# Nanobody substitutions against a Bacillales phosphatase-domain protein

The target was a phosphotyrosine protein phosphatase I domain-containing protein from Bacillales, and the binder was a 120-residue nanobody (VHH).

Target sequence: MKILFVCTDNFTRSVIAEFCMKKYLKITNNNSVRVASSGIRANSDISKYSSIHFEIMEELDIDTSDFKRTQFDETFFEEFNVIIGMSELHKDYIKQHYNRDIFLFNEVLDGQKTPVNISSPDSDDFLEQMNQLVRYIENSVPNLLKNLEKVEYSLSTKTVNRSSSLK

Starting nanobody: QWQLVESGGGLVQAGGSLRLSCTASGFTGDIRTMAWYRQTAGNEREWVARIFRRGNLLYAKSVKGRFTISRDNAKNTVYLQMNSLKPEDTAVYYCATRVREGGRKSRKHWGQGTPVTVSS

A model of the two together, with the target as the first chain:
């Protein structure tokens, strides 16, 4: 199974999801799952954004040394079995530009279409909120993966049927 | 040889204050974060406060508003100002620092601990 997490800029939410999942796969010796992340508008200037989430991940023993900011590309539909948006904005963008449906992070986790939110860098509690975000995603990863394994099986069956029915 | 030297522990009455300090020396790598943990008998060490290299601060819920972490980067020293102490704050307090020594991997290093007893 190849999983792609998608956010807007591929700097914060999707990166946290990628590297939290990579750590989980490593500590559970899972060699059958691959993970990456990208952004629908990843060409943004990185200097605009706080990088404190990388230090938070380092404190959690999450190795981010492989991080590479990656623009979403339509070839990823062939490369990745499962593509997950961090919010409805990402899902709607993918539907509008590529006519493809993707799941949301929280939709897979607990069935809710709520976004994985990011705080404003200007908020008084930004560091605490970023720490909570990293911890939320880290703690969600075991159940997310368990649910993705079930969804991939169902999607594989449904994807074949959906393609046949449209032709 | 690296060292983490803690000081400032002791006996204090409830409602009182203590200031812990911890000096890091002998590390050849980049000091990333410095933190305080505490341990009560029969329990795992619990995180108390953390200060990042750039000065950002995090606190455990149980101490927020009562404890203040600070850092002197020139001395590689971290402080924990503990105010409004409660008997529940009785523990051995450990200094911790995360250091990146060569390559990209970092490791956490621990001090020996300094006991704090808060009497009612």
């Amino acid at each position: 199974m190849k999983i792609l997490f998608v956010c807007t800029d591929n700097f914060t939410r999707s990166v946290i999801a990628e590297f939290c999942m990579k750590k989980y796969l490593k500590i559970t010796n899972n060699n059958s799952v691959r993970v990456a992340s990208s952004g629908i508008r990843a060409n943004s200037d990185i200097s605009k954004y706080s990088s404190i989430h990388f230090e938070i991940m380092e404190e959690l023993d999450i190795d981010t040394s492989d991080f590479k900011r990656t623009q979403f590309d339509e070839t990823f539909f062939e490369e990745f079995n499962v593509i997950i948006g961090m919010s409805e904005l990402h899902k709607d963008y993918i539907k509008q530009h590529y006519n493809r449906d993707i799941f949301l992070f929280n939709e897979v986790l607990d069935g809710q279409k709520t976004p994985v939110n990011i705080s404003s860098p200007d908020s008084d509690d930004f560091l605490e909120q970023m720490n909570q975000l990293v911890r939320y995603i880290e703690n969600s990863v075991p159940n997310l993966l368990k649910n993705l394994e079930k969804v991939e099986y169902s999607l594989s069956t449904k994807t074949v049927n959906r393609s046949s029915s449209l032709k | 040889q690296w060292q983490l030297v803690e000081s400032g522990g002791g006996l204090v009455q409830a409602g009182g204050s203590l200031r812990l300090s911890c000096t890091a020396s002998g590390f050849t790598g980049d000091i990333r974060t410095m933190a305080w943990y505490r341990q009560t008998a029969g329990n795992e060490r619990e995180w108390v406060a953390r200060i990042f290299r750039r000065g950002n601060l995090l606190y455990a819920k149980s101490v927020k508003g009562r404890f203040t972490i600070s850092r002197d980067n020139a001395k590689n020293t971290v402080y924990l100002q503990m105010n409004s102490l409660k008997p529940e704050d009785t523990a051995v307090y450990y200094c911790a620092t995360r250091v990146r020594e060569g390559g990209r991997k970092s490791r956490k290093h621990w001090g020996q601990g300094t006991p704090v007893t808060v009497s009612s």

The site was largely helical and acidic. Target E55, E58, E59 and E128 lay in helices, as did the hydrophobic I52, I56 and L127, along with K26 and N131. Target loops supplied D61, D63 and S65.

The starting nanobody met the acids with R32, R50, K64, R98 and R100, and the hydrophobic residues with F52 and L58. Most contacts came from its binding loops, CDR1 to CDR3. Numbering is sequential along each chain rather than by an antibody scheme, and residues below belong to the nanobody unless marked as the target's.

Every structure and binding outcome here was computed, and none was measured. Each mutant was built on the running best and compared with it.

## S106N

Predicted binding strength for the S106N mutant was lower than for the starting design. In CDR3, S106 had hydrogen-bonded to target E58. Asparagine can also donate hydrogen bonds, so its extra size may have been the problem, although the mutant could not be placed reliably on the target. Serine stayed.

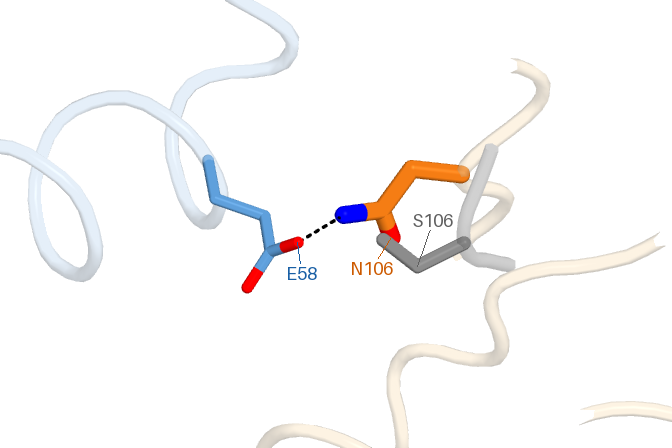
S106N beside target E58, with the old side chain in gray, the new one in orange and the target in blue. The close-ups each come from a single predicted structure, whose polar contacts are dashed; the discussion ignores those that don't recur across predictions.

## R54N+L58T

For R54N+L58T, binding was expected to be weaker than the running best's. In CDR2, R54 had only grazed target E55, while L58 had rested against target L127, E128 and N131. The shorter, more polar threonine may have covered that surface poorly, but the modelled complex was uncertain and either substitution could have been responsible. Neither was kept.

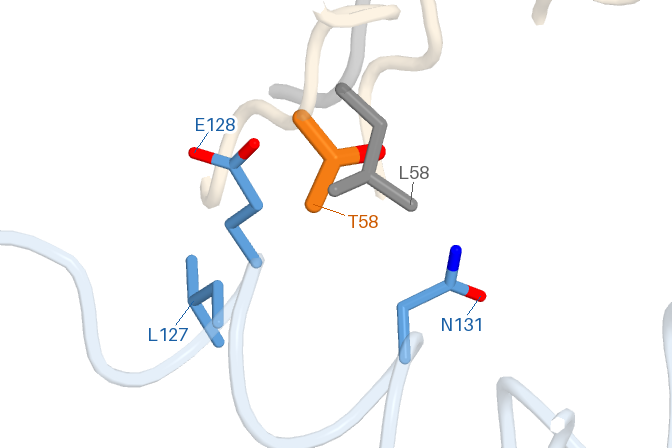
L58T with target L127, E128 and N131.

## R54S

The R54S substitution was predicted to help binding. Where arginine had hardly reached target E55, serine hydrogen-bonded to it through both backbone and side-chain interactions. Nearby, N56 gained contact with target I52, while F52 lost contact with target L127. A small hydroxyl group probably let CDR2 settle closer to the glutamate. This mutant became the running best.

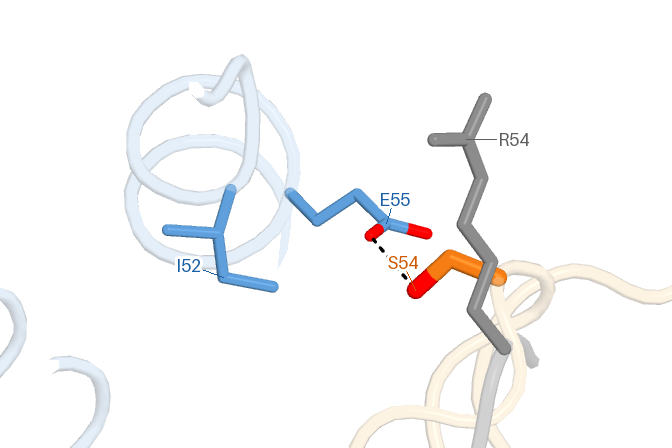
R54S with target I52 and E55.

## R98Y+K105W

R98Y+K105W was expected to weaken the complex greatly. In CDR3, R98 had formed salt bridges with target E59 and D61, and K105 had sat near the like-charged target K26. No dependable arrangement emerged for the mutant. Any relief of repulsion was perhaps outweighed by lost charge pairing or added aromatic bulk, and the pair was dropped.

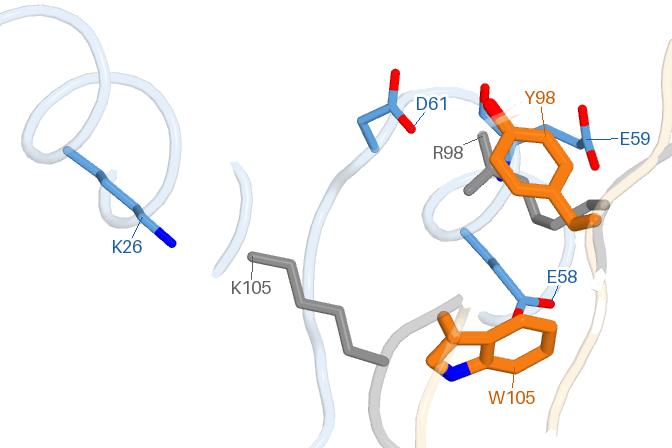
R98Y+K105W laid onto the earlier design's pose, with target K26, E58, E59 and D61.

## S54D

With S54D, predicted binding went down sharply. S54 had hydrogen-bonded to target E55, whereas aspartate's contacts could not be established. It would replace a hydrogen-bond donor with a negative charge beside another carboxylate, making repulsion a likely explanation. Serine was retained.

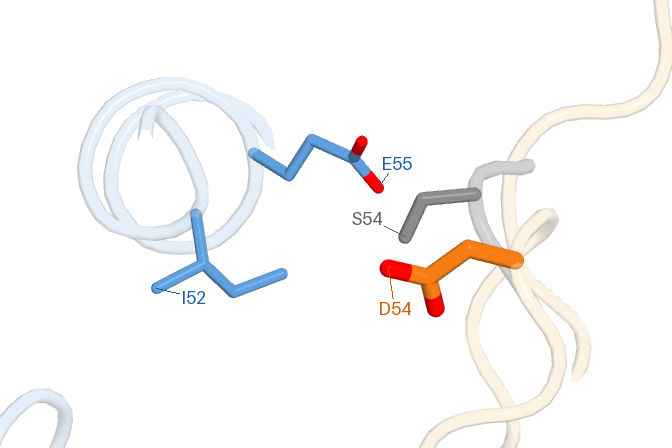
S54D with target I52 and E55.

## R98N

Predicted binding strength for the R98N mutant was far higher than for the running best. Arginine's salt bridges to target E59 and D61 disappeared. Asparagine kept the hydrogen bond to the backbone of target E59 and also bonded to target D61 and the backbone of target E58.

Elsewhere, framework Y37 gained a hydrogen bond to target E59, R50 bonded to target N131, and L58 reached target I56. T33 and S106 lost their hydrogen bonds to target E59 and E58, respectively. The compact amide may have let the whole interface seat better, which would explain why a neutral residue outdid a positive one on an acidic surface. R98N was carried forward alongside R54S.

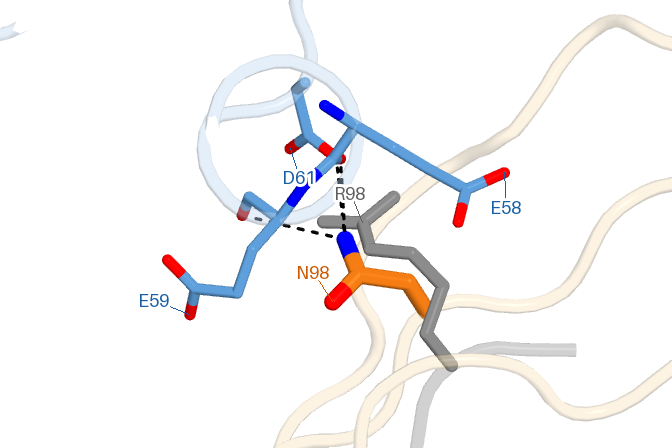
R98N with target E58, E59 and D61.

## L58Y

For L58Y, binding was expected to be much weaker than the running best's. Leucine had nestled among target I56, L127, E128 and N131. The mutant gave no trustworthy placement, but tyrosine's long, rigid ring was plausibly too large for that space. Leucine stayed.

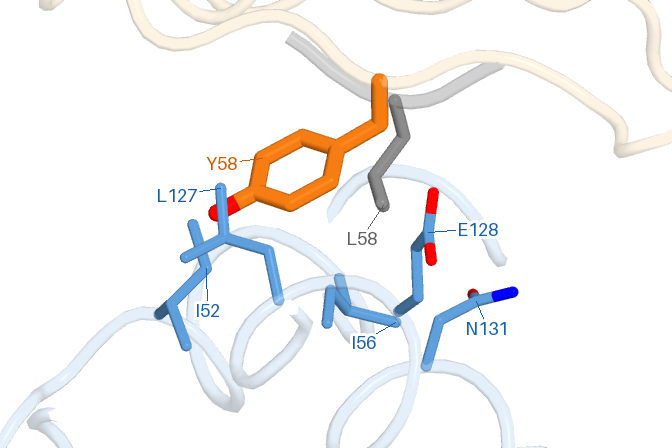
L58Y laid onto the earlier design's pose, with target I52, I56, L127, E128 and N131.

## N98H

The N98H substitution was predicted to hurt binding badly. Histidine still hydrogen-bonded to target D61 and the backbone of target E58, but no longer to the backbone of target E59. K108 in CDR3 also lost a backbone hydrogen bond with target D61, although S106 regained its bond to target E58. The ring apparently could not reproduce the amide's geometry, and N98 was retained.

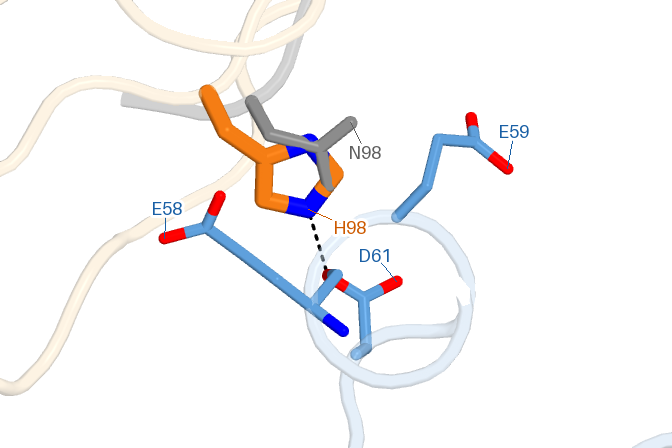
N98H with target E58, E59 and D61.

## R53P+L57I

R53P+L57I was expected to strengthen the complex. In CDR2, R53 had made a backbone hydrogen bond with target E55, and proline lay against that residue instead. Position 57 only brushed target L127, before and after. Proline restricts the backbone and may have steadied the loop, but neither substitution was tested alone, so neither can take the credit. Both entered the running best.

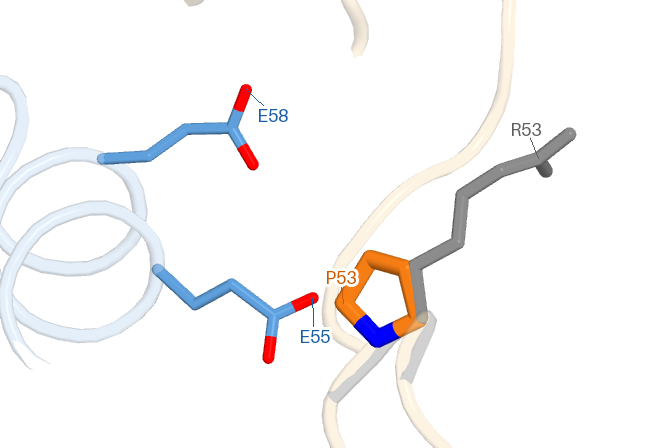
R53P with target E55 and E58.

## A35Y

With A35Y, modelled binding fell steeply. In CDR1, alanine had scarcely touched target E59, and tyrosine hydrogen-bonded to it. However, the nanobody shifted: T33 lost its packing against target E59, Y37 lost its hydrogen bond to that residue, and N98 lost its bond to the backbone of target E58. Making room for the ring seemed to cost more than the new bond repaid. Alanine stayed.

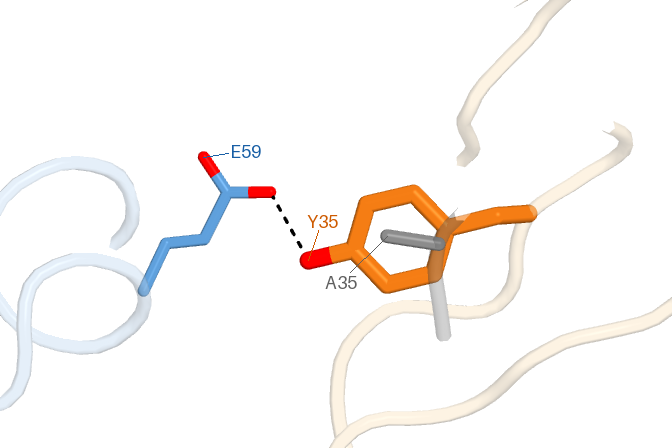
A35Y with target E59.

## S106Q

Predicted binding strength for the S106Q mutant was far lower than for the running best. Serine had simply leaned on target E58, while glutamine added a hydrogen bond there and a backbone hydrogen bond with target D61. N56 also bonded to target E55, and R104 paired with target D63.

In exchange, R32 stopped packing against target E58, Y37 lost its bond to target E59, and N98 lost its bond to the backbone of target E58. Those bonds had also broken with A35Y, suggesting that the central network mattered more than the additions. S106Q was discarded.

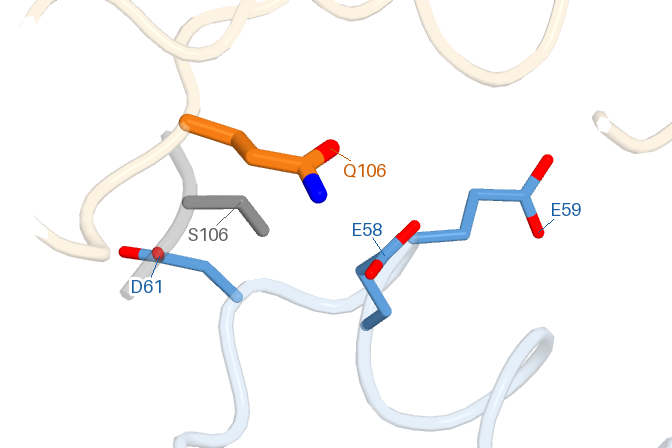
S106Q with target E58, E59 and D61.

## N56D+N98R

For N56D+N98R, binding was expected to be much weaker than the running best's. In CDR2, D56 kept asparagine's contacts with target I52 and L127, placing a charge against hydrophobic side chains. R98 restored salt bridges to target E59 and D61, and T33 and S106 regained hydrogen bonds. Meanwhile, Y37 and R50 lost their polar links to target E59, and R50 its bond to target N131. This undid much of the rearrangement seen with R98N, though aspartate may have added its own cost. Neither substitution was kept.

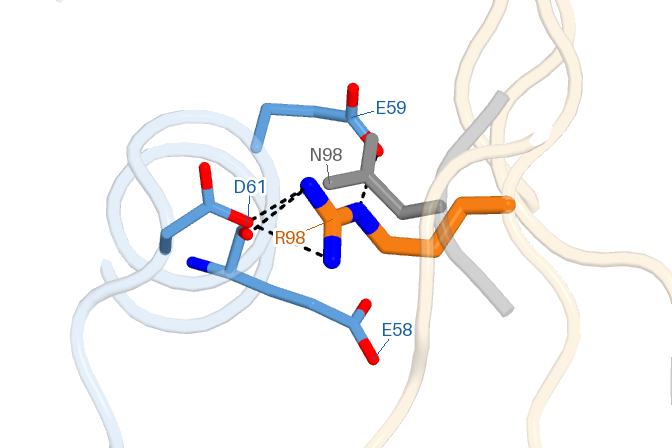
N98R with target E58, E59 and D61.

## R104G

The R104G substitution was predicted to be roughly neutral for binding. In CDR3, arginine had rested on target S65, whereas glycine made no consistent contact. K105 was also no longer close to target K26. Either the arginine contributed little or reduced repulsion offset its loss. The running best kept R104.

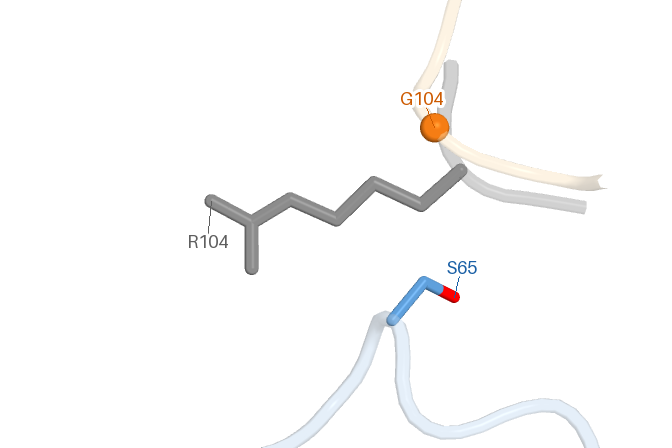
R104G with target S65.

## R32H+K105Y

R32H+K105Y was expected to weaken the complex severely. In CDR1, R32 had packed against target E58 and formed a salt bridge with it, which the shorter, mostly uncharged histidine would struggle to replace. Tyrosine at 105 removed a positive charge near target K26 but added bulk. The mutant's placement was unresolved and the two effects could not be separated. Both substitutions were dropped.

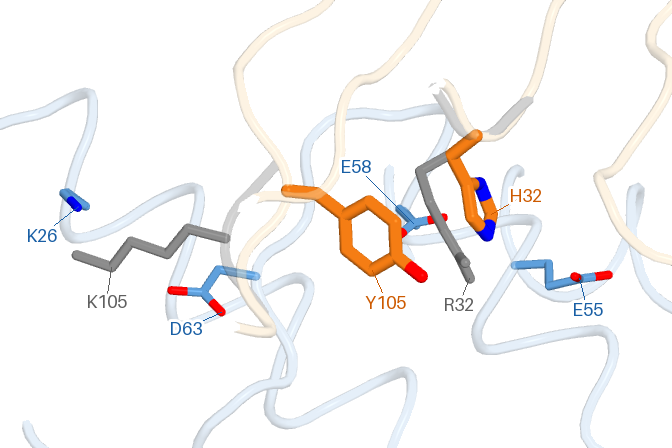
R32H+K105Y laid onto the earlier design's pose, with target K26, E55, E58 and D63.

## S54R+S106T

With S54R+S106T, predicted binding went down. Arginine traded serine's hydrogen bonds to target E55 for packing and a salt bridge, and also bonded to target S51. T106 lay against target E58 as serine had, and K108 gained packing with target D61. These contacts did not clearly explain the decline, though it agreed with the earlier preference for serine at 54. The running best was unchanged.

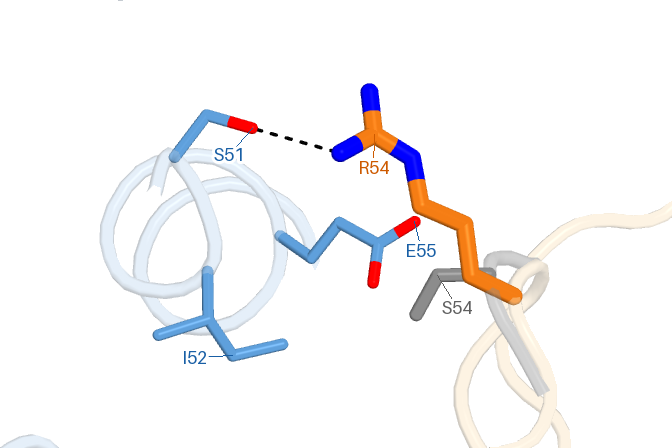
S54R with target S51, I52 and E55.

## N98H+S106F

Predicted binding strength for N98H+S106F was far lower than for the running best. This time histidine preserved asparagine's contacts, and phenylalanine still touched target E58. R104 gained polar contacts with target S65 and D66, and K105 no longer lay near target K26, but K108 lost its packing and backbone bond with target E59. The larger side chains may have disturbed neighbouring parts of CDR3. Since N98H had already fared poorly alone, the role of S106F remained unclear. Neither was retained.

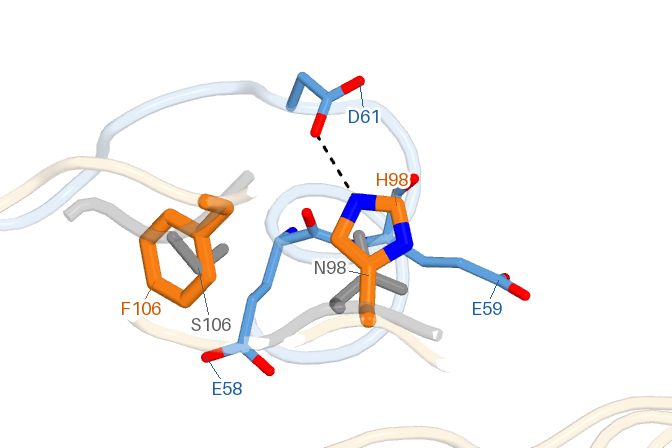
N98H+S106F with target E58, E59 and D61.

## R50F+N98R

For R50F+N98R, binding was expected to be weaker than the running best's. In CDR2, R50 had formed a salt bridge with target E59 and a hydrogen bond with target N131, whereas phenylalanine only skimmed target E59 and R135. R98 again paired with target E59 and D61, and T33 and S106 recovered hydrogen bonds, while Y37 and K108 lost theirs to target E59. Disruption around that glutamate was a plausible cause, but the share due to R50F was not isolated. The pair was dropped.

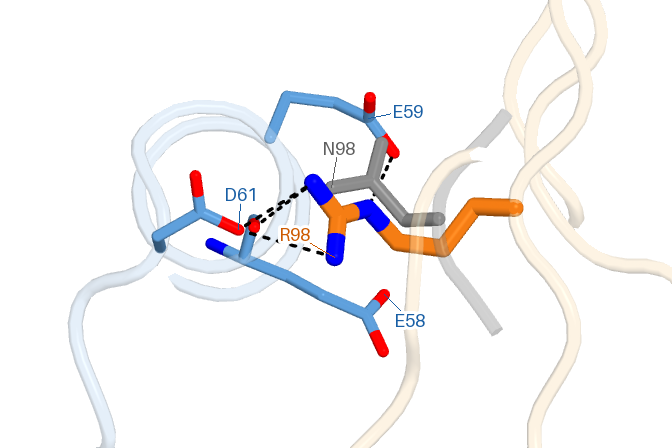
N98R with target E58, E59 and D61.

## R104Q

R104Q was expected to leave the strength of the complex about the same. Glutamine rested on target S65 as arginine had, and K105 again ceased to lie near target K26. Together with R104G, this suggested that position 104 needed neither a charge nor a long side chain. R104 stayed.

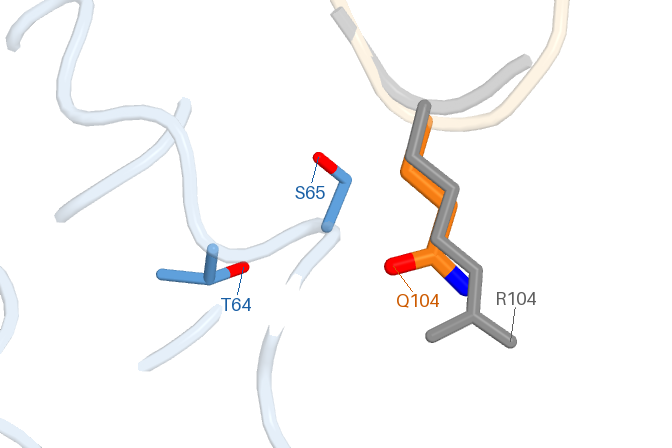
R104Q with target T64 and S65.

## The overall best design

The best design carried R53P+R54S+L57I+R98N. It was predicted to bind far better than the start, and its interface was modelled with confidence.

Final sequence: QWQLVESGGGLVQAGGSLRLSCTASGFTGDIRTMAWYRQTAGNEREWVARIFPSGNILYAKSVKGRFTISRDNAKNTVYLQMNSLKPEDTAVYYCATNVREGGRKSRKHWGQGTPVTVSS

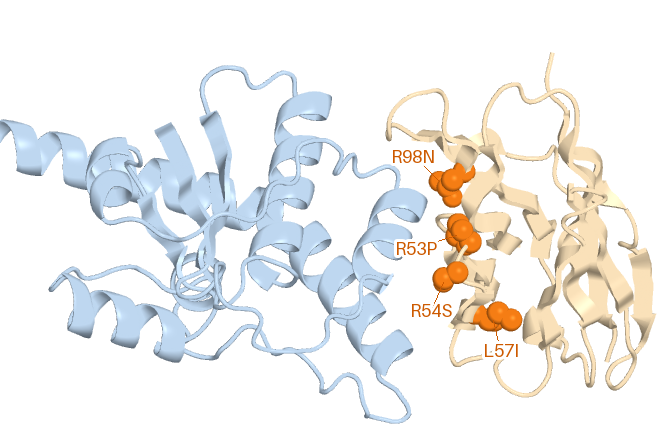
The whole final complex, with the target in pale blue, the nanobody in pale orange and the side chains that differ from the start as orange spheres.

## What this target wants from a binder

The predictions favored a closely fitted polar network around target E55, E58, E59 and D61. The clearest preferences were for a compact amide at nanobody position 98, able to bond to the target backbone, and a small hydroxyl at 54 beside target E55. R32 and R100 supplied positive partners for target E58, while Y37, R50 and K108 engaged target E59, although none of these was varied alone.

Beside that network, F52, N56 and L58 covered the hydrophobic patch of target I52, I56 and L127, with leucine preferred over tyrosine at 58. P53 and I57 were favored as a pair, and position 104 was tolerant.

The predictions argued against a negative charge at 54, histidine or arginine at 98, and added bulk at 35, 58 or 106. Even on this acidic surface, they favored side chains that preserved the surrounding fit over larger ones offering an extra salt bridge or hydrogen bond.